# Fitting a minibinder to a Sphingobacterium peptidase domain

This site poses two chemical problems at once. Its exposed strands carry backbone groups that need hydrogen-bond partners, while a neighboring helix presents oily side chains that a binder has to cover. The target is a Peptidase S24/S26A/S26B/S26C domain-containing protein from Sphingobacterium, and the starting design is an 81-residue minibinder. Every structure and effect on binding here is computed, not measured.

Target sequence: MTIDITGSIQMSNNQFFDILLPFLEKGKPIKINVVGNSMRPFICNGDQVILANCAVDELKIGRVVLANYRNKFVLHRIISIKGRKICLAGDGNTHQIEIISPSDVKAIAIAASRNSRDLHLNAKINIGLSMLWYYLRPLRKIWRKLKQTTQL

Starting binder: QEITYRISYTVWPNGDFYLEKEVRLPDGRVTRQSFYIRRDDDDDIKLYLNVYLDDGDEIQEVSVEVPAYEFGREILEYARQ

Predicted complex (target, then binder):
């Protein structure tokens, strides 16, 4: 029998993630290589992040999660938890907040590295620095406008 | 406009896979990846799939590491539905 089998399927982003997420459920962490700036300065272009299944008791302020938001996926930091509301923000973002429920969280970042060096993503001091960075958003907005005007 | 994935596959009688993944982004960009997956590759052989996150401001590309042959079989199972 020398006949090959060919075909084509088309799917949404959500359907594609439905194929990927069971690899997390098998208990194996998923490695991702970040391209982009949404989590700067704490996670930068070229960094590796390790995602794992998120237990309910791991949903804490300062943790980074993969979550569904308005039928899209984000990798962002938990900045507040109030009852069933979880608020996320990208570290590199100065204006956007995502409000989700706990069931929208699909994975949690347990580690990050750059050039094989551990970034200690979940160390208390680094979580503290990331939360300070978030609270500085108003000043960061002003600073961005000043830098754009001076073009230095 | 939504992010959409199109996966074309060829499966040879020896069990090898060829996959071509095409992604259409909301801004009109189209990206492609191709993979050749051998039947006798073990669990240590990985693929790096480009996947897209969208926070409403920008689309972020991330590369997800998956076991190659297991991923190929999941695509076939999806296609048989």
């Amino acid at each position: 029998m020398t006949i090959d089998i060919t075909g084509s399927i088309q799917m949404s982003n959500n359907q594609f993630f439905d194929i990927l997420l069971p690899f997390l459920e098998k208990g194996k962490p998923i490695k991702i290589n970040v391209v982009g700036n949404s989590m700067r300065p704490f996670i930068c272009n070229g960094d590796q992040v390790i995602l794992a299944n998120c237990a309910v008791d791991e949903l804490k302020i300062g943790r980074v999660v993969l979550a569904n938001y308005r039928n899209k996926f984000v990798l962002h930091r938990i900045i507040s938890i109030k009852g069933r509301k979880i608020c996320l923000a990208g570290d590199g973002n100065t204006h956007q907040i995502e409000i989700i429920s706990p069931s929208d969280v699909k994975a949690i970042a347990i580690a990050a590295s750059r050039n094989s060096r551990d970034l200690h993503l979940n160390a208390k001091i680094n979580i503290g620095l990331s939360m300070l960075w978030y609270y500085l958003r108003p000043l960061r907005k002003i600073w961005r406008k000043l830098k754009q005007t001076t073009q230095l | 406009q939504e992010i959409t994935y199109r996966i074309s596959y060829t499966v040879w009688p020896n069990g090898d896979f060829y996959l071509e993944k095409e992604v259409r982004l909301p801004d009109g960009r189209v990206t492609r990846q191709s993979f050749y997956i051998r039947r006798d590759d073990d669990d240590d052989i990985k693929l790096y799939l480009n996947v897209y996150l969208d926070d409403g401001d920008e689309i972020q590309e991330v590369s997800v590491e998956v076991p190659a042959y297991e991923f190929g079989r999941e695509i076939l199972e999806y296609a048989r539905q």

Edits always refer to the binder. Each mutant is built from, and compared with, the current lead, initially the starting design.

## 1. Y5I/A79M

Binder Tyr5 pairs backbones with target Met11, hydrogen-bonds to Asn13 and rests against Asn13 and Phe16. Binder Ala79 grazes target Ile9. Does Y5I/A79M weaken predicted binding?

Yes, greatly, and no reliable complex emerges. Losing tyrosine's ring and hydroxyl could explain this, as could crowding by methionine.

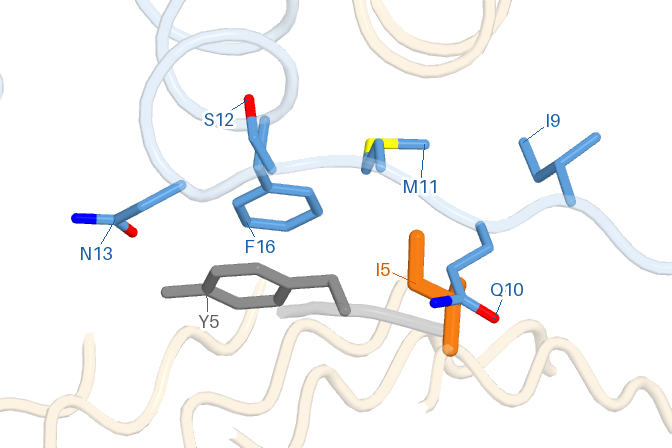
Y5I overlaid on the lead's pose near target Met11, Asn13 and Phe16, with the old side chain gray, the new one orange and target residues blue. The close-ups each come from a single predicted structure, whose polar contacts are dashed; the text goes by what most predictions agree on, which may be fewer bonds.

## 2. Y9S/D55Q

Binder Tyr9 lies along target Thr6 and Gly7, while binder Asp55 contacts target His76 and Gln96. Is Y9S/D55Q a gain or a loss?

A large predicted loss, with the binder's placement uncertain. Serine probably leaves the target strand uncovered, though the loop edit may also hurt.

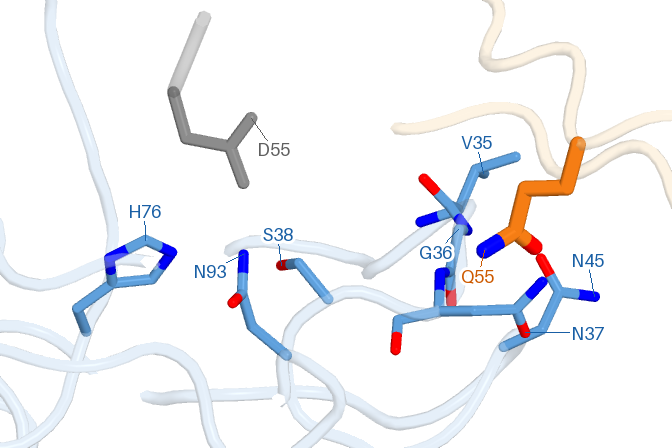
D55Q overlaid on the lead's pose near target Ser38, His76 and Asn93.

## 3. Y52I/I75Y

Binder Tyr52 bonds through its backbone to target Asn13, and Ile75, on the binder's helix, touches target Ile19. Does Y52I/I75Y compromise binding?

Yes, severely, in the prediction. The backbone bond survives, and the new tyrosine reaches target Ile9 and Met11 as well as Ile19. These added contacts do not explain the loss.

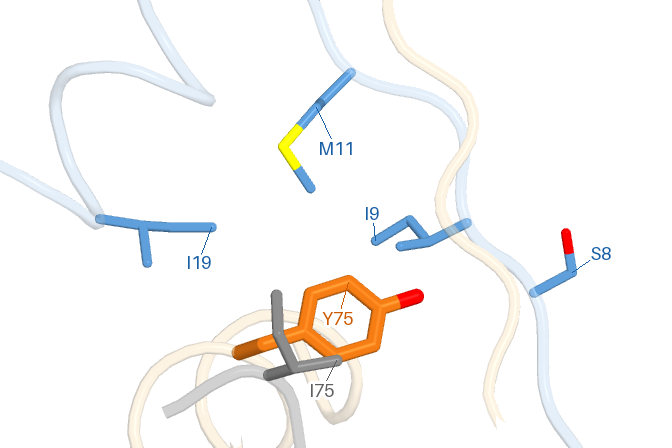
I75Y beside target Ile9, Met11 and Ile19.

## 4. Y5N/I7L/Q60F/E61I

Binder Tyr5 and Ile7 both lean on target Phe16. On another strand, binder Gln60 touches target Gly36, and binder Glu61 pairs with target Val35. Does Y5N/I7L/Q60F/E61I make a weaker binder?

Yes, it is predicted to be much weaker, without a trustworthy bound arrangement. Disturbed packing around target Phe16 is one possible cause among several.

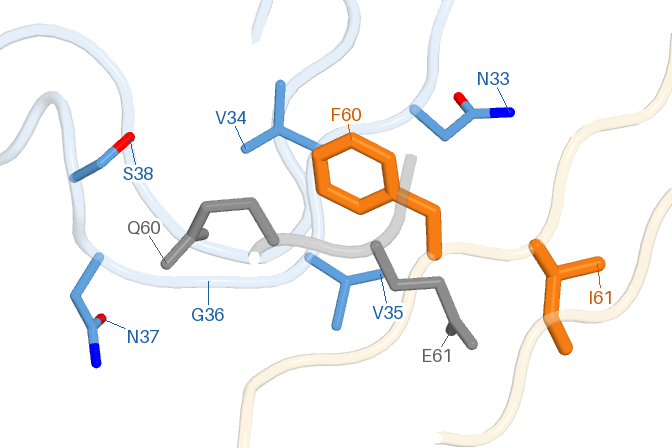
Q60F/E61I overlaid on the lead's pose near target Val35 and Gly36.

## 5. K21N/L53F

Binder Lys21 lies against target Phe16, and binder Leu53 against target Phe17 and Phe73. Would you call K21N/L53F a gain or a loss?

The prediction is a loss. Asparagine scarcely reaches target Phe16, while the new phenylalanine keeps target Phe73 but trades Phe17 for Leu66. Both edits may loosen the hold on the target's helix.

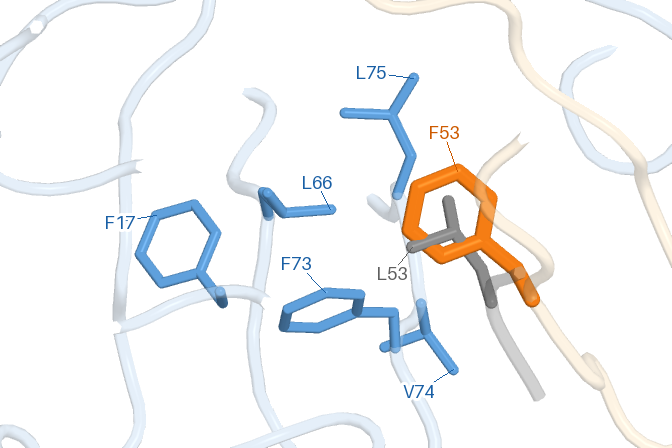
L53F among target Phe17, Leu66 and Phe73.

## 6. P13I/A79V

Pro13, in a binder loop, touches target Thr2, and binder Ala79 brushes target Ile9. Is binding compromised by P13I/A79V?

Yes, predicted binding falls sharply, and the model cannot place the binder with confidence. Like mutant 1, this enlarges Ala79, suggesting limited room there, but neither mutant isolates that edit.

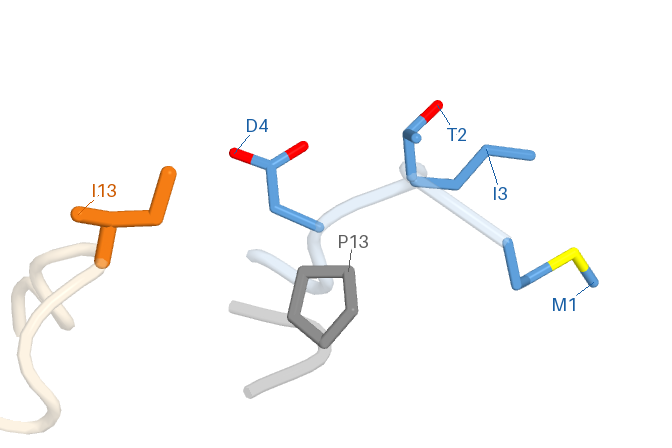
P13I overlaid on the lead's pose beside target Met1 through Asp4.

## 7. T10K/E61K

Binder Thr10 sits against target Asp4 and Thr6, and binder Glu61 meets target Val35 through its backbone. Does T10K/E61K weaken binding?

No, predicted binding is about unchanged, so the starting design remains the current lead. Binder Lys10 touches target Ile3 and Thr6, and binder Lys61 adds packing against target Val35. Contacts lost elsewhere, including those at target Thr2 and Asn13, may offset this.

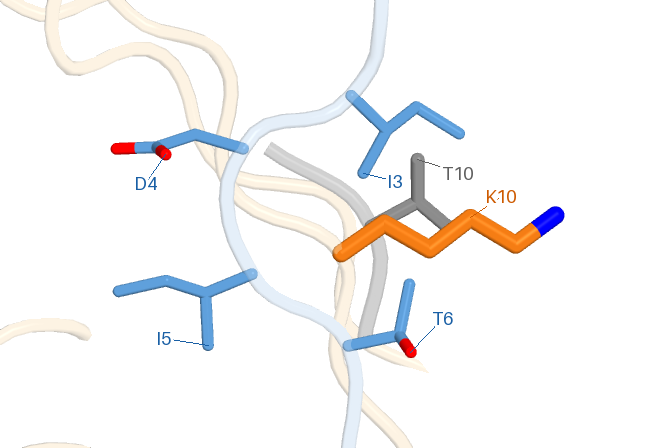
T10K beside target Ile3, Asp4 and Thr6.

## 8. S8Q/P13S

Binder Ser8 skims target Gly7 and Ser8, while binder Pro13 rests on target Thr2. Is S8Q/P13S a gain or a loss?

A predicted gain, and this mutant becomes the current lead. The glutamine still makes little contact, but binder Ser13 now hydrogen-bonds to the backbone of target Thr2. Serine has the backbone NH that proline lacks, so it plausibly extends the strand pairing, although the two edits are not tested apart.

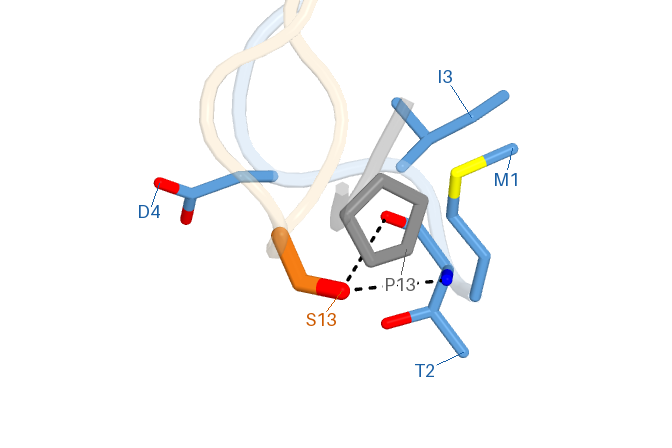
P13S beside target Met1, Thr2 and Ile3.

## 9. L49M/L53V/D54N/F71E

Binder Leu49 grazes target Phe16 and Leu20, and binder Leu53 contacts target Phe73 and Leu75. Binder Asp54 forms a salt bridge with target Lys72, while binder Phe71 covers target Phe16, Ile19 and Phe23. Does L49M/L53V/D54N/F71E compromise binding?

Yes, the computed loss is large, with no dependable pose. Removing a salt bridge and placing a charge against an oily patch are both likely costs.

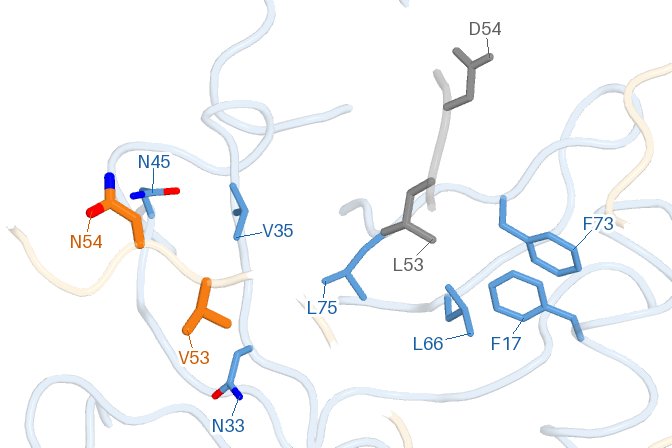
L53V/D54N overlaid on the lead's pose near target Phe17, Phe73 and Leu75.

## 10. V11N/E61V

Binder Val11 pairs backbones with target Asp4 and Ile5 and nestles against the latter. Binder Glu61 pairs with target Val35. Does V11N/E61V make a weaker binder?

Yes, far weaker, as modelled. The asparagine loses the bond to target Asp4 and the packing against Ile5, while the new valine adds contact with target Val35. A polar residue at position 11 may loosen the strand pairing.

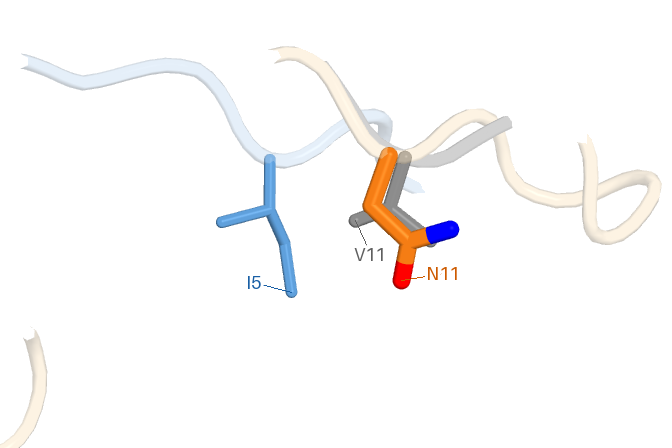
V11N beside target Ile5.

## 11. E61R/Y78R

Binder Glu61 pairs with target Val35. Binder Tyr78 covers target Ile9, Met11 and Ile19 and hydrogen-bonds to Gln15. Would you expect a gain or a loss from E61R/Y78R?

Seemingly neither: the prediction is a wash, and the current lead stays. Binder Arg61 leans on target Val35, and binder Arg78 keeps target Ile19 while bonding to the backbone of Asp18. New contacts may roughly repay the lost ones.

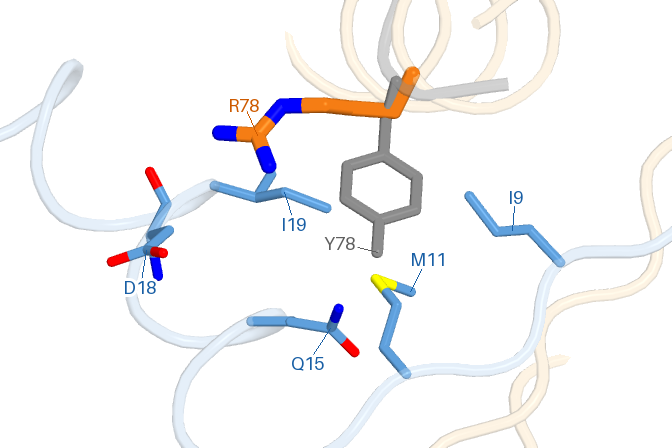
Y78R near target Gln15, Asp18 and Ile19.

## 12. Y9W/W12Y/N50D/Q60E

Binder Tyr9 spans target Ile5 through Ser8, and binder Trp12 covers target Met1 through Ile3. Binder Asn50 has no lasting target contact, and binder Gln60 hydrogen-bonds to target Ser38. Does Y9W/W12Y/N50D/Q60E compromise binding?

It doesn't; predicted binding strengthens, and all four edits enter the current lead. Binder Trp9 now spans target Thr6 through Ile9, binder Tyr12 retains target Met1 and Ile3, and binder Asp50 stays unengaged. Binder Glu60 keeps the bond to target Ser38 and adds bonds to the backbone of Asn37 and Ser38. A carboxylate suits a loop's NH groups, which may help, but no single edit can claim the gain.

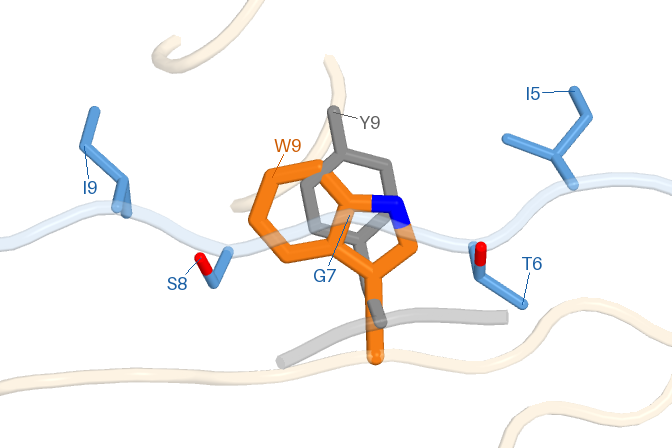
Y9W along target Ile5 through Ile9.

## 13. Y5V/E60H

Binder Tyr5 contacts target Met11, Asn13 and Phe16, while binder Glu60 holds the target loop from Gly36 to Ser38. Does Y5V/E60H weaken binding?

Yes, by a wide predicted margin, and the bound geometry is uncertain. Valine lacks tyrosine's reach and histidine lacks glutamate's negative charge, so either could be responsible.

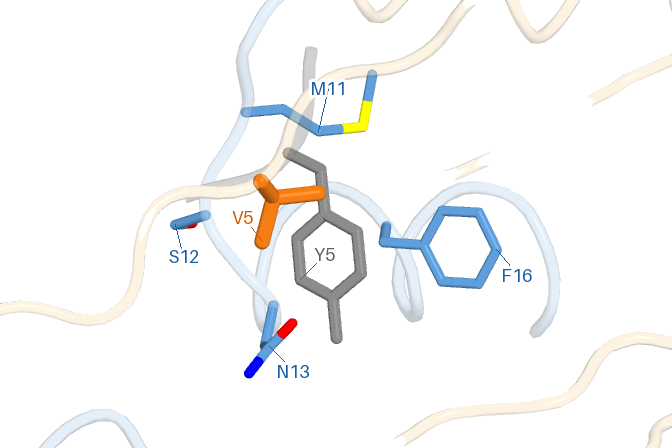
Y5V overlaid on the lead's pose near target Met11, Asn13 and Phe16.

## 14. V11Y/E65Y

Binder Val11 sits against target Ile5, and binder Glu65 against target Lys31, each with backbone pairing. Is V11Y/E65Y a gain or a loss?

A heavy predicted loss. Binder Tyr11 preserves valine's contacts, but binder Tyr65 gives up both the pairing and the packing with target Lys31. That points toward position 65, without clearing the bulkier residue at 11.

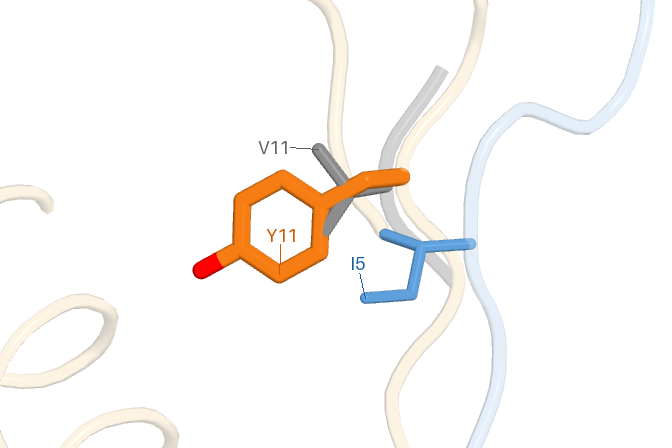
V11Y beside target Ile5.

## 15. D16N/L53V

Binder Asp16 only brushes target Met1, while binder Leu53 lies against target Phe73, Val74 and Leu75. Is binding compromised by D16N/L53V?

Yes, badly, according to the model. The asparagine makes no steady contact, and the valine no longer reaches target Leu75. Nearby, binder Val51 loses target Leu20 and binder Asp55 loses target His76. The shorter side chain probably underfills this hydrophobic patch, though D16N may contribute.

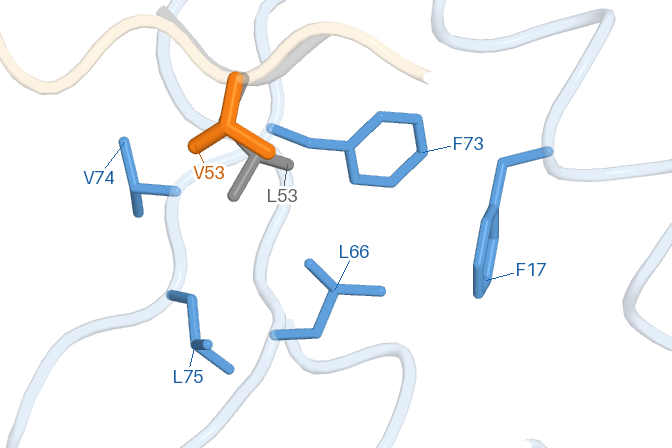
L53V near target Phe73, Val74 and Leu75.

## 16. I3M/E70K/I75V/Y78V

Binder Ile3 pairs with target Asn13. On the binder's helix, Glu70 touches target Phe23 and forms salt bridges with target Lys26 and Lys28. Binder Ile75 and Tyr78 together cover target Ile9, Met11 and Ile19. Does I3M/E70K/I75V/Y78V make a weaker binder?

Yes, it is predicted to be far weaker, with no convincing complex. Charge repulsion and thinner hydrophobic cover are both plausible causes.

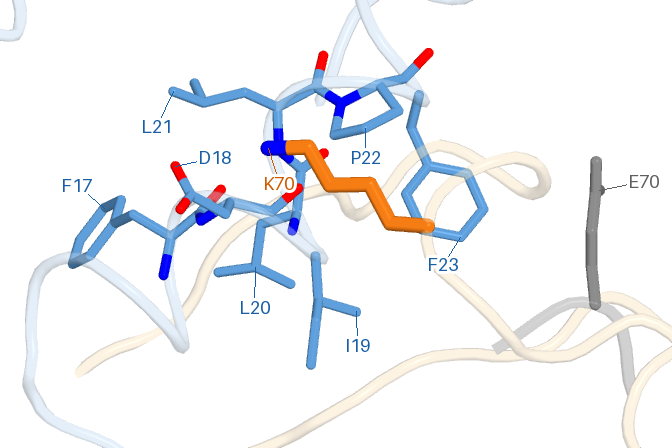
E70K overlaid on the lead's pose near target Ile19, Pro22 and Phe23.

## 17. E61K/S63I

Binder Glu61 and Ser63 pair backbones with target Val35 and Asn33, respectively. Would you call E61K/S63I a gain or a loss?

A predicted gain, making this the current lead. The pairing persists, both new side chains press against target Val35, and binder Val62 picks up target Ile32. Isoleucine and lysine's hydrocarbon stem probably shelter that valine together. E61K also appears in the neutral mutant 7, hinting that S63I matters, but the backgrounds differ.

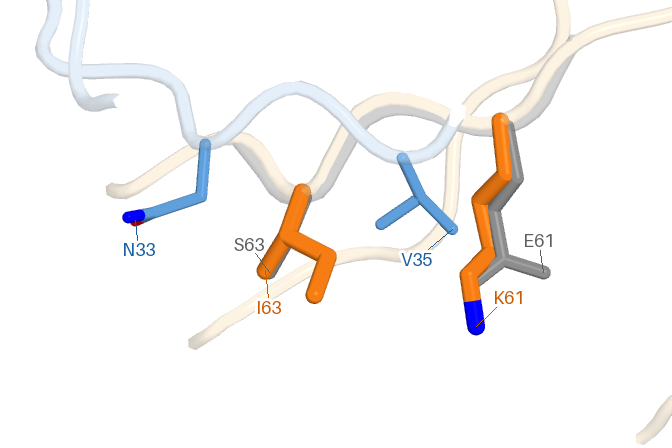
E61K/S63I beside target Asn33 and Val35.

## What this target wants from a binder

The best design carries S8Q/Y9W/W12Y/P13S/N50D/Q60E/E61K/S63I. It is predicted to bind far better than the start, with a confidently modelled interface.

Final binder: QEITYRIQWTVYSNGDFYLEKEVRLPDGRVTRQSFYIRRDDDDDIKLYLDVYLDDGDEIEKVIVEVPAYEFGREILEYARQ

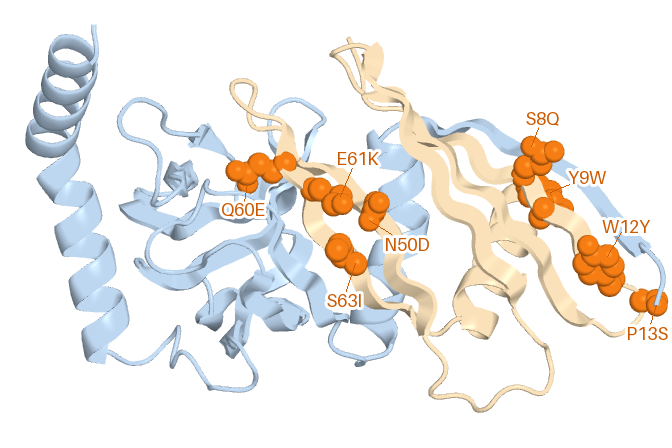
The final complex, with the target pale blue, the binder pale orange and side chains that differ from the start as orange spheres.

Every mutant combines edits, so preferences at single positions are inferences. The predictions favor backbone pairing along two stretches of the target. Along target Thr2 to Asn13, they favor a binder with aromatic residues at 5 and 9, isoleucine at 7, valine at 11 and a small hydrogen-bonding residue at 13. Along target Lys31 to Val35, they favor glutamate at binder position 65 and side chains at 61 and 63 that can cover Val35. Binder Glu60 engages the adjoining loop.

The target's oily surfaces appear to want binder Val51, Leu53, Phe71 and Ile75, while binder position 78 seems to accept tyrosine or arginine. Acidic binder residues at 54, 70 and 74 complement target Lys72, Lys28 and Lys26, respectively.

The predictions disfavor mutants that shrink binder Tyr5, resize Leu53, replace Val11 or Ile75, enlarge Ala79 or remove the acids facing target lysines. Extra contacts alone do not guarantee better predicted binding.